The most distinctive residue of this site is a phenylalanine in a loop of the target, preceded directly by a glycine and a histidine. The target is the UPF0235 protein DEALK_10200, and the binder is a small helical protein. Every structure and every outcome described here came from calculation; none was tested in the laboratory.

Target sequence: MSQAYVNFRVQPGAKKTEAVGFYAGSIKIKVAAVPEKGAANAALIEYLSRELGLPKDAIQIIRGHFGRNKSVAFEGLTPEEVKRRLIP

Starting binder sequence: DRMLDFIMSEIDRMLGGNGESFYGLSKKELRKMVKKMVKIYKKGLSKKEMKKELYKLLKKYNFSEEDILDIIFVFMFFAKQYEKKVEEENQ

Folding the sequences together gives this model.
Amino acid sequence: MSQAYVNFRVQPGAKKTEAVGFYAGSIKIKVAAVPEKGAANAALIEYLSRELGLPKDAIQIIRGHFGRNKSVAFEGLTPEEVKRRLIP
Amino acid sequence: DRMLDFIMSEIDRMLGGNGESFYGLSKKELRKMVKKMVKIYKKGLSKKEMKKELYKLLKKYNFSEEDILDIIFVFMFFAKQYEKKVEEENQ
Repeated sequence: MSQAYVNFRVQPGAKKTEAVGFYAGSIKIKVAAVPEKGAANAALIEYLSRELGLPKDAIQIIRGHFGRNKSVAFEGLTPEEVKRRLIP
Repeated sequence: DRMLDFIMSEIDRMLGGNGESFYGLSKKELRKMVKKMVKIYKKGLSKKEMKKELYKLLKKYNFSEEDILDIIFVFMFFAKQYEKKVEEENQ
């Protein structure tokens, strides 16, 4: 098993990007980005890279490119490690 | 079919245990759809023609255009993961 999958519920238009808790089994993240699909995805990846200490190429959105519910693949961490680091 | 089983397993892992369906499909419906997508993948078409065939298949379901693009991406991502797994086994 080389990839961890974690699901996110993304809320764009925030002042600050931050994980704010769980939402229906996903991690809810407010994203500081204009309401444009590419901007929210880029902000999400930047935030996850910084918070998890992973290079951006270890983080890939694999589902939900156009919607608020996203599935993200991670190399180098388990799903539990990702969740623990984002919501301690 | 090893590829079909692999992709179904990866979709299950991606969805987790929160009861979410894959774009509203039952597990049986999803398997039938993915089986057809695997048949298209195995035709050996160019990437462009393969995506065109996948798009035509998915248009037969009641997906939005955005969902069709997402489903193609998910399928291609897992198909690539399967090919990498097979490559590693042959080394």

The phenylalanine is Phe66 of the target, and its neighbors are Gly64 and His65. Beside this loop, target strands present Tyr5, Asn7, Gln60, Ile62, Arg63, Ser71 and Ala73. The site therefore mixes greasy surface with a positively charged arginine and exposed backbone. The starting binder met it with helix 1, a following loop and helix 4. In helix 4, Asp70 bonded with the Gly64–His65 stretch, while Phe73, Phe77 and Phe78 covered the strands. Each mutant below is compared with the template, meaning the best design up to that point.

### R13E

The substitution R13E, in helix 1, was predicted to be harmful. In the template, the Arg13 side chain hydrogen-bonded to the backbone of the target's Gln3 and packed against Tyr5. Glu13 kept the packing but lost the hydrogen bond. Reversing the charge probably removed a useful polar partner for Gln3. The template stayed unchanged.

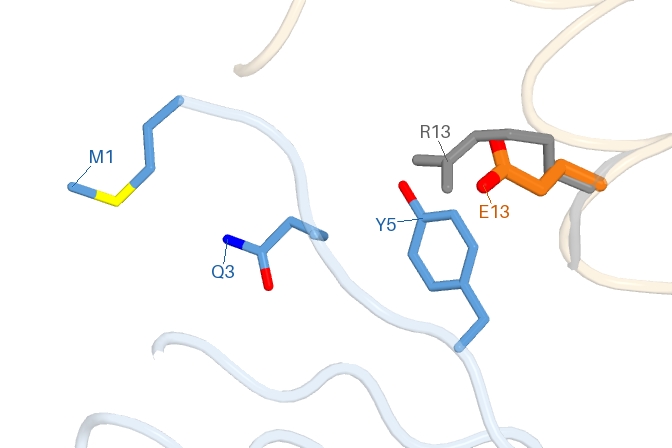
R13E beside target residues Met1, Gln3 and Tyr5, with the old side chain in gray, the new one in orange and the target in blue. These views use one predicted model apiece and draw its polar contacts as dashes; the description keeps to bonds found in a majority of the models.

### R13W

R13W placed a large aromatic ring at the same position, and the mutant was predicted to bind far worse. Trp13 still packed against Tyr5, but the bond to the Gln3 backbone was gone. Aromatic bulk apparently did not compensate for the lost polar contact. The contacts do not show why tryptophan fared worse than glutamate. Arg13 was retained.

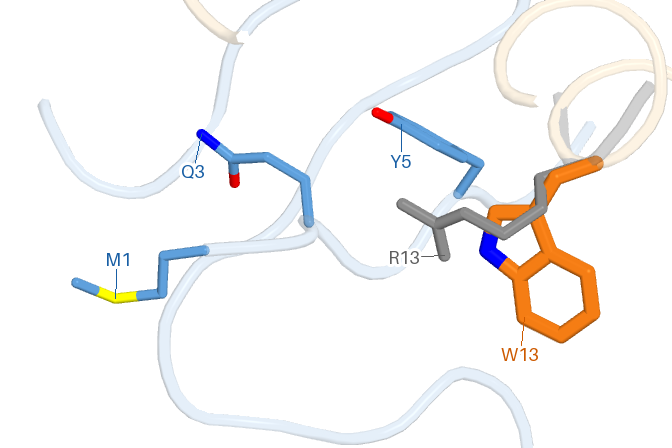
R13W beside target residues Met1, Gln3 and Tyr5.

### M14T/D70V

This mutant joined M14T in helix 1 to D70V in helix 4, and was far inferior by the score. Met14 had packed on Tyr5, Ile62, Arg63 and Ser71, while its backbone bonded to Asn7. The Asp70 side chain had bonded to His65 and to the backbone of Gly64 and His65. The mutant's modelled pose was too uncertain to show what replaced these contacts. Valine cannot hydrogen-bond through its side chain, which may have contributed, but the pair does not separate the two effects. Neither substitution was kept.

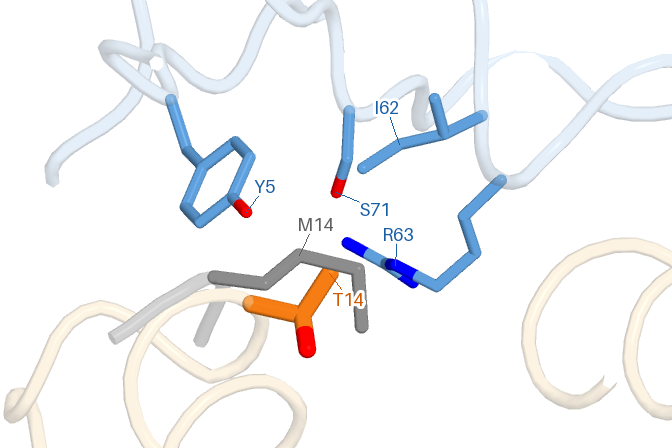
M14T, laid onto the earlier design's pose, near target residues Tyr5, Ile62, Arg63 and Ser71.

### E65K/E66N

Two neighboring glutamates in helix 4 were replaced together, by E65K and E66N, and the modelled interaction got stronger. Glu66 had formed a salt bridge with the target's Lys37 and packed on Phe66. Asn66 kept only the packing, and residue 65 had no steady contact before or after. The contacts do not explain the gain, nor can it be assigned to either substitution. Both Lys65 and Asn66 were carried forward in the new template.

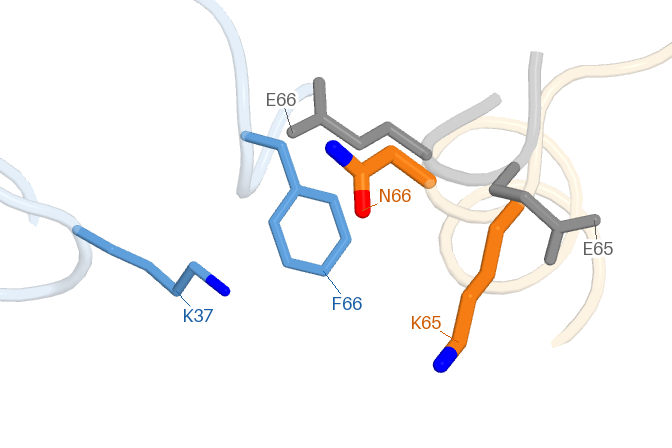
E65K and E66N near target residues Lys37 and Phe66.

### D70Q/F78M

D70Q and F78M, both in helix 4, gave a mutant predicted to bind far worse. Gln70 still hydrogen-bonded to His65 and now packed on it, but the bonds to the backbone of Gly64 and His65 disappeared. Phe78 had packed on Tyr5 and Ile62; Met78 made only faint contact with Tyr5. Leu69 lost Phe66 and Val74 lost Arg63, while Gln81 gained packing on Gln3. The loss of both backbone bonds and aromatic cover may explain the decline, though not each substitution's share. The template was unchanged.

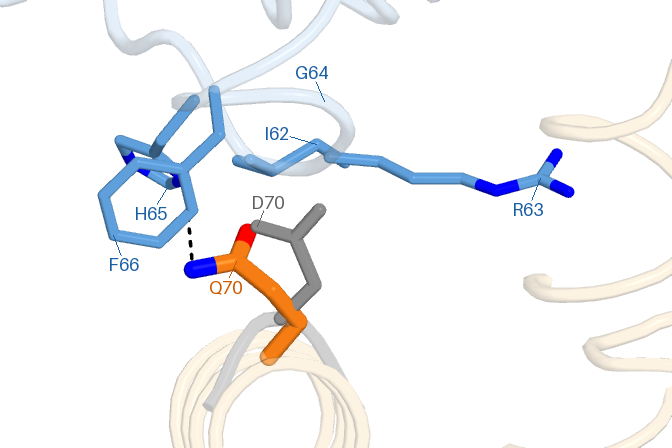
D70Q near target residues Ile62, Arg63, Gly64, His65 and Phe66.

### E20Q

With E20Q, in the loop after helix 1, the prediction hardly moved: the substitution looked harmless. Glu20 had formed a salt bridge with the target's Arg63, whereas the uncharged Gln20 made no steady contact. That salt bridge probably contributed little to the predicted binding. With no clear gain, Glu20 stayed in the template.

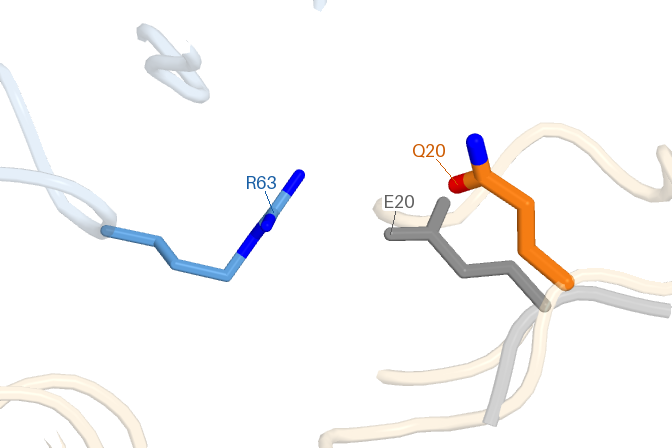
E20Q near target residue Arg63.

### Y23F

Y23F, in the same loop, removed a hydroxyl group and was also predicted to be harmless, leaving the mutant about level with the template. Tyr23 had packed on Arg63, and Phe23 did the same. The aromatic ring, rather than the hydroxyl, seems to have supplied this contact. Tyr23 was retained.

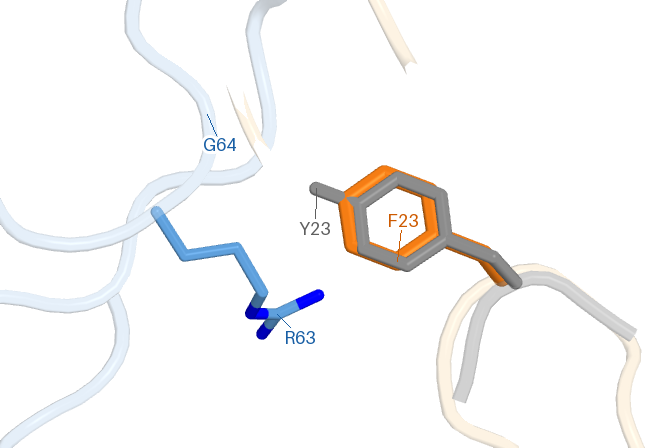
Y23F near target residues Arg63 and Gly64.

### E10D

E10D shortened an acidic side chain in helix 1, and the mutant was inferior by the score. Glu10 had hydrogen-bonded to Tyr5; Asp10 kept that bond and added packing on the same tyrosine. Elsewhere, Val74 lost its packing on Arg63. The direct contacts do not explain the decline, although the shorter side chain may have suited the surrounding arrangement less well. Glu10 remained.

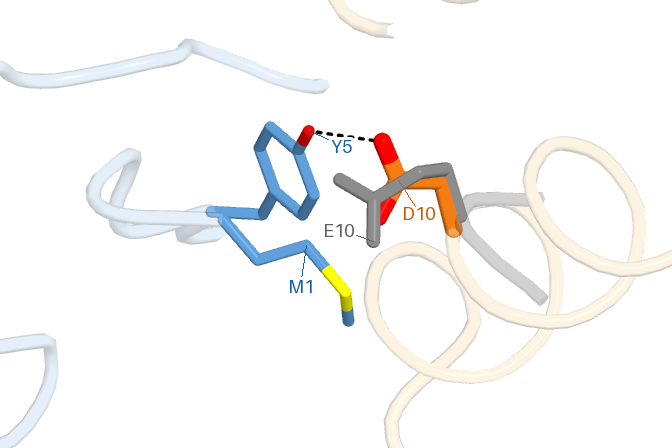
E10D near target residues Met1 and Tyr5.

### M14L/D70T

M14L and D70T were tried together, and the modelled interaction got much weaker. The template's Met14 packed across four target residues and its Asp70 bonded around Gly64 and His65, but the mutant gave no reliable pose in which to follow either set. Threonine is polar yet lacks aspartate's negative charge, a possible cause. Leucine's own effect remained hidden, and both original residues stayed.

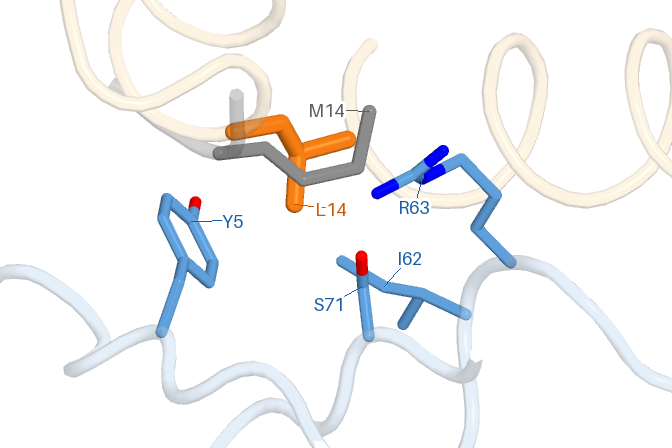
M14L, laid onto the earlier design's pose, near target residues Tyr5, Ile62, Arg63 and Ser71.

### D70Q

Here D70Q was made alone, and it was predicted to be severely harmful. In the template, Asp70 packed on Gly64 and hydrogen-bonded to His65 and to the backbone of both residues. No dependable pose emerged for Gln70, so its contacts could not be compared. Still, this mutant showed that replacing Asp70 was enough to cause a large predicted loss. Glutamine is polar but uncharged, suggesting that polarity alone is insufficient here. Asp70 was kept.

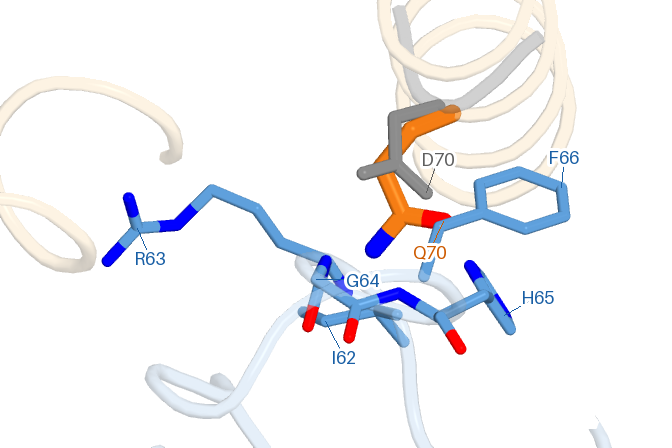
D70Q, laid onto the earlier design's pose, near target residues Ile62, Arg63, Gly64, His65 and Phe66.

### M14F/E20N

M14F and E20N formed a mutant that was predicted to bind far worse. Phe14 packed on the same Tyr5, Ile62, Arg63 and Ser71 as Met14, but the backbone bond to Asn7 was lost. Asn20 lacked the salt bridge to Arg63. Tyr23 also left Arg63, while Asp70 gained packing there but lost its packing on Gly64 and its bond to the His65 backbone. Since E20Q had been harmless, the bulkier, aromatic Phe14 is the likelier culprit, though this pair cannot prove it. The template did not change.

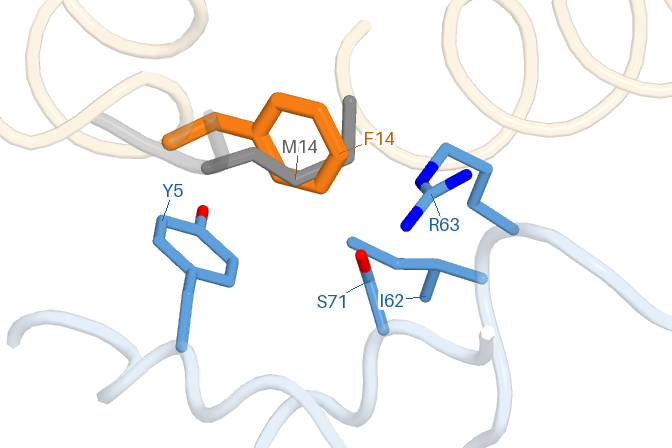
M14F near target residues Tyr5, Ile62, Arg63 and Ser71.

### F77I

F77I, in helix 4, was far inferior by the score. Phe77 had packed on Gln60 and Ile62; Ile77 only grazed Gln60, and Val74 lost its packing on Arg63. The smaller side chain, without an aromatic ring, probably covered this surface less well. Phe77 was retained.

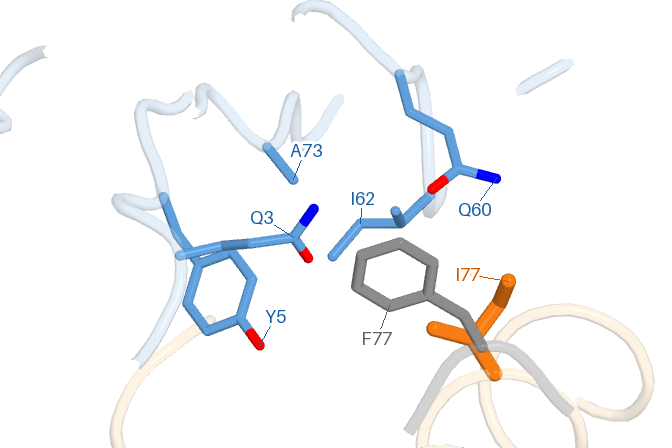
F77I near target residues Gln3, Tyr5, Gln60, Ile62 and Ala73.

### F73L

F73L, one turn earlier in helix 4, was predicted to be helpful. Phe73 had packed on Ile62 and His65, and Leu73 kept only His65. Asp70 gained packing on Arg63, while Tyr23 lost Arg63 and Phe78 lost Ile62. The new proximity of oppositely charged Asp70 and Arg63 may have helped, but the contacts as a whole do not settle the matter. Leu73 joined Lys65 and Asn66 in the new template.

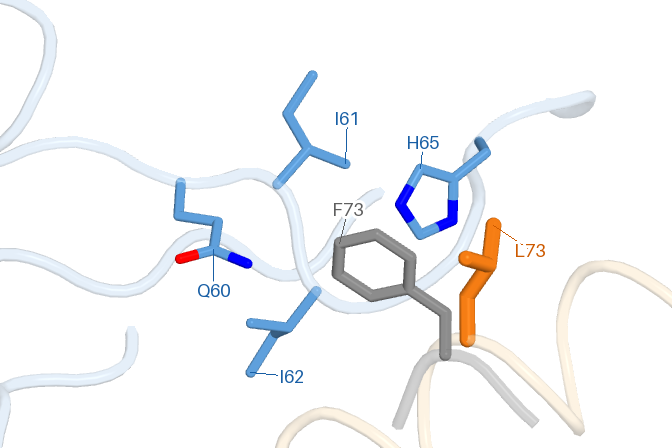
F73L near target residues Gln60, Ile61, Ile62 and His65.

### F77Y/Q81E

F77Y and Q81E, both in helix 4, left the prediction about where it was. Tyr77 packed on Gln60 and Ile62 just as Phe77 had, and residue 81 touched Gln3 only faintly in either form. Phe78 regained packing on Ile62. Retention of an aromatic ring at position 77 fits the small effect. The pair was not carried forward.

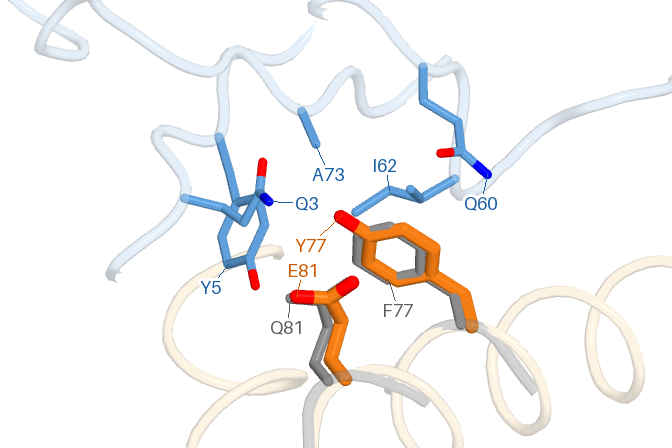
F77Y and Q81E near target residues Gln3, Tyr5, Gln60, Ile62 and Ala73.

### F77I/K84E

F77I returned, now with K84E, and the mutant was predicted to bind far worse. This time Ile77 kept its packing on Gln60 and Ile62. Tyr23 gained Arg63, Phe78 gained Ile62 and Gln81 gained a hydrogen bond to Gln3, whereas Arg13 lost one to Tyr5. Residue 84 had no steady contact in either form. These contacts do not account for so large a loss, but the result agrees with the earlier F77I mutant. Both original residues stayed.

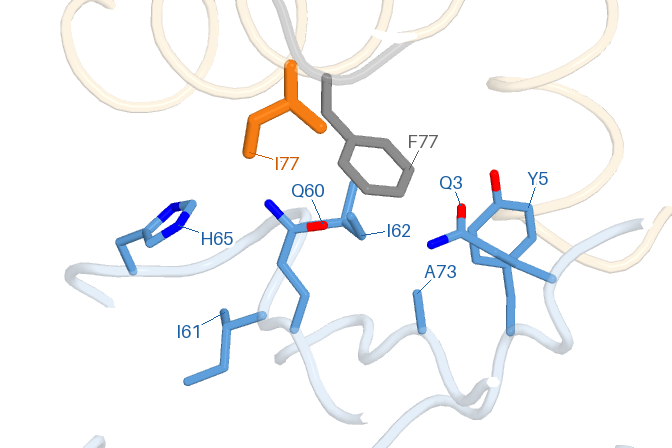
F77I near target residues Gln3, Tyr5, Gln60, Ile61, Ile62, His65 and Ala73.

### Q81E

Q81E alone was predicted to be harmless, with no clear change from the template. Gln81 and Glu81 both made only slight contact with Gln3. A position so lightly engaged can probably accept a change of charge. Gln81 was kept.

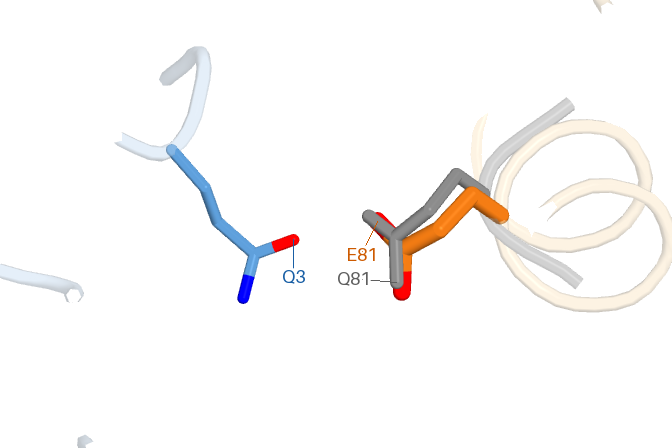
Q81E near target residue Gln3.

### E10D with Leu73

E10D was repeated in the template containing Leu73, and the modelled interaction got much weaker. Asp10 again kept the hydrogen bond to Tyr5 and added packing. Phe77 gained Ala73 and Phe78 gained Ile62, but Phe22 lost Arg63. The contacts offer no clear reason for the size of the loss; as before, the shorter acid was disfavored. Glu10 stayed.

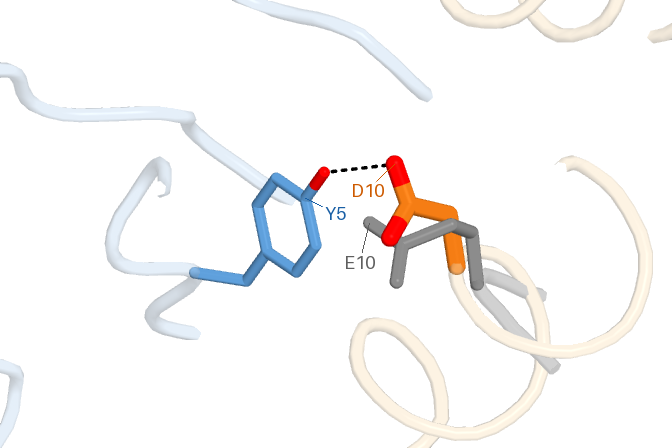
E10D near target residue Tyr5.

### Y23K/F77L

Y23K and F77L were combined in a mutant that was far inferior by the score. Tyr23 had only brushed Arg63 and Gly64, while Phe77 had packed on Gln60 and Ile62. The mutant's pose was too uncertain to show new contacts. Lysine near the like-charged Arg63, or the loss of the ring at position 77, could have contributed; the pair does not distinguish them. The template stood.

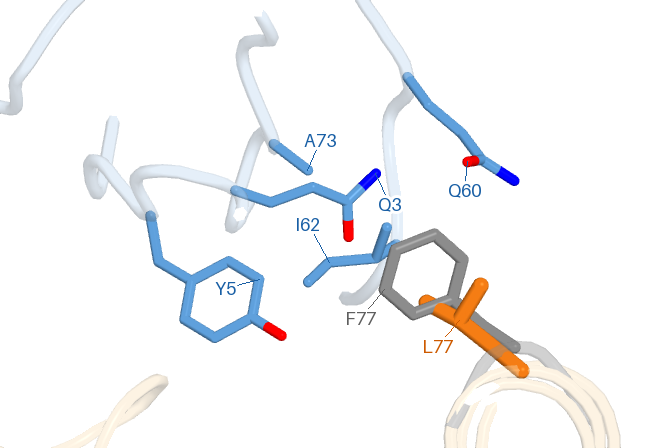
F77L near target residues Gln3, Tyr5, Gln60, Ile62 and Ala73.

### The final design

The best design was the starting binder carrying E65K/E66N/F73L. It was predicted to bind far better than the start.

Final binder sequence: DRMLDFIMSEIDRMLGGNGESFYGLSKKELRKMVKKMVKIYKKGLSKKEMKKELYKLLKKYNFSKNDILDIILVFMFFAKQYEKKVEEENQ

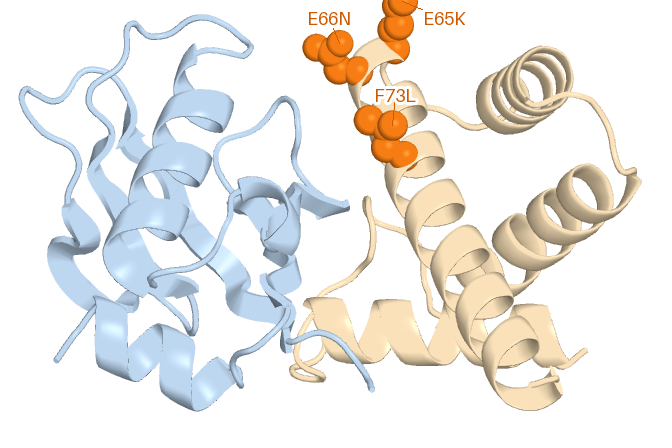
The whole final complex, with the target in pale blue, the binder in pale orange and the side chains that differ from the start as orange spheres.

### What this target wants from a binder

The predictions favor an aspartate at position 70, facing Gly64 and His65. Glutamine alone was strongly disfavored, and mutants with valine or threonine there also failed, though each carried a second substitution. A short, negatively charged side chain seems best suited to this loop.

At position 77, they favor an aromatic ring over Gln60 and Ile62. Isoleucine was strongly disfavored, while tyrosine appeared tolerable in a pair. Position 73 is different: leucine was preferred to phenylalanine. Phe78 may also matter, but methionine was tested there only alongside D70Q.

On helix 1, the predictions favor Arg13, which reaches the Gln3 backbone, and Glu10 rather than the shorter aspartate beside Tyr5. Met14 looks well suited to its broad contact with the strands, although its replacements were never tested alone.

Salt bridges deserve less automatic trust. The one from Glu20 to Arg63 seemed dispensable, and the one from Glu66 to Lys37 was lost in a pair that improved the prediction. Tyr23 tolerated phenylalanine and Gln81 tolerated glutamate. What the predictions most clearly advise against is removing the charge at position 70, the ring at 77 or the arginine at 13.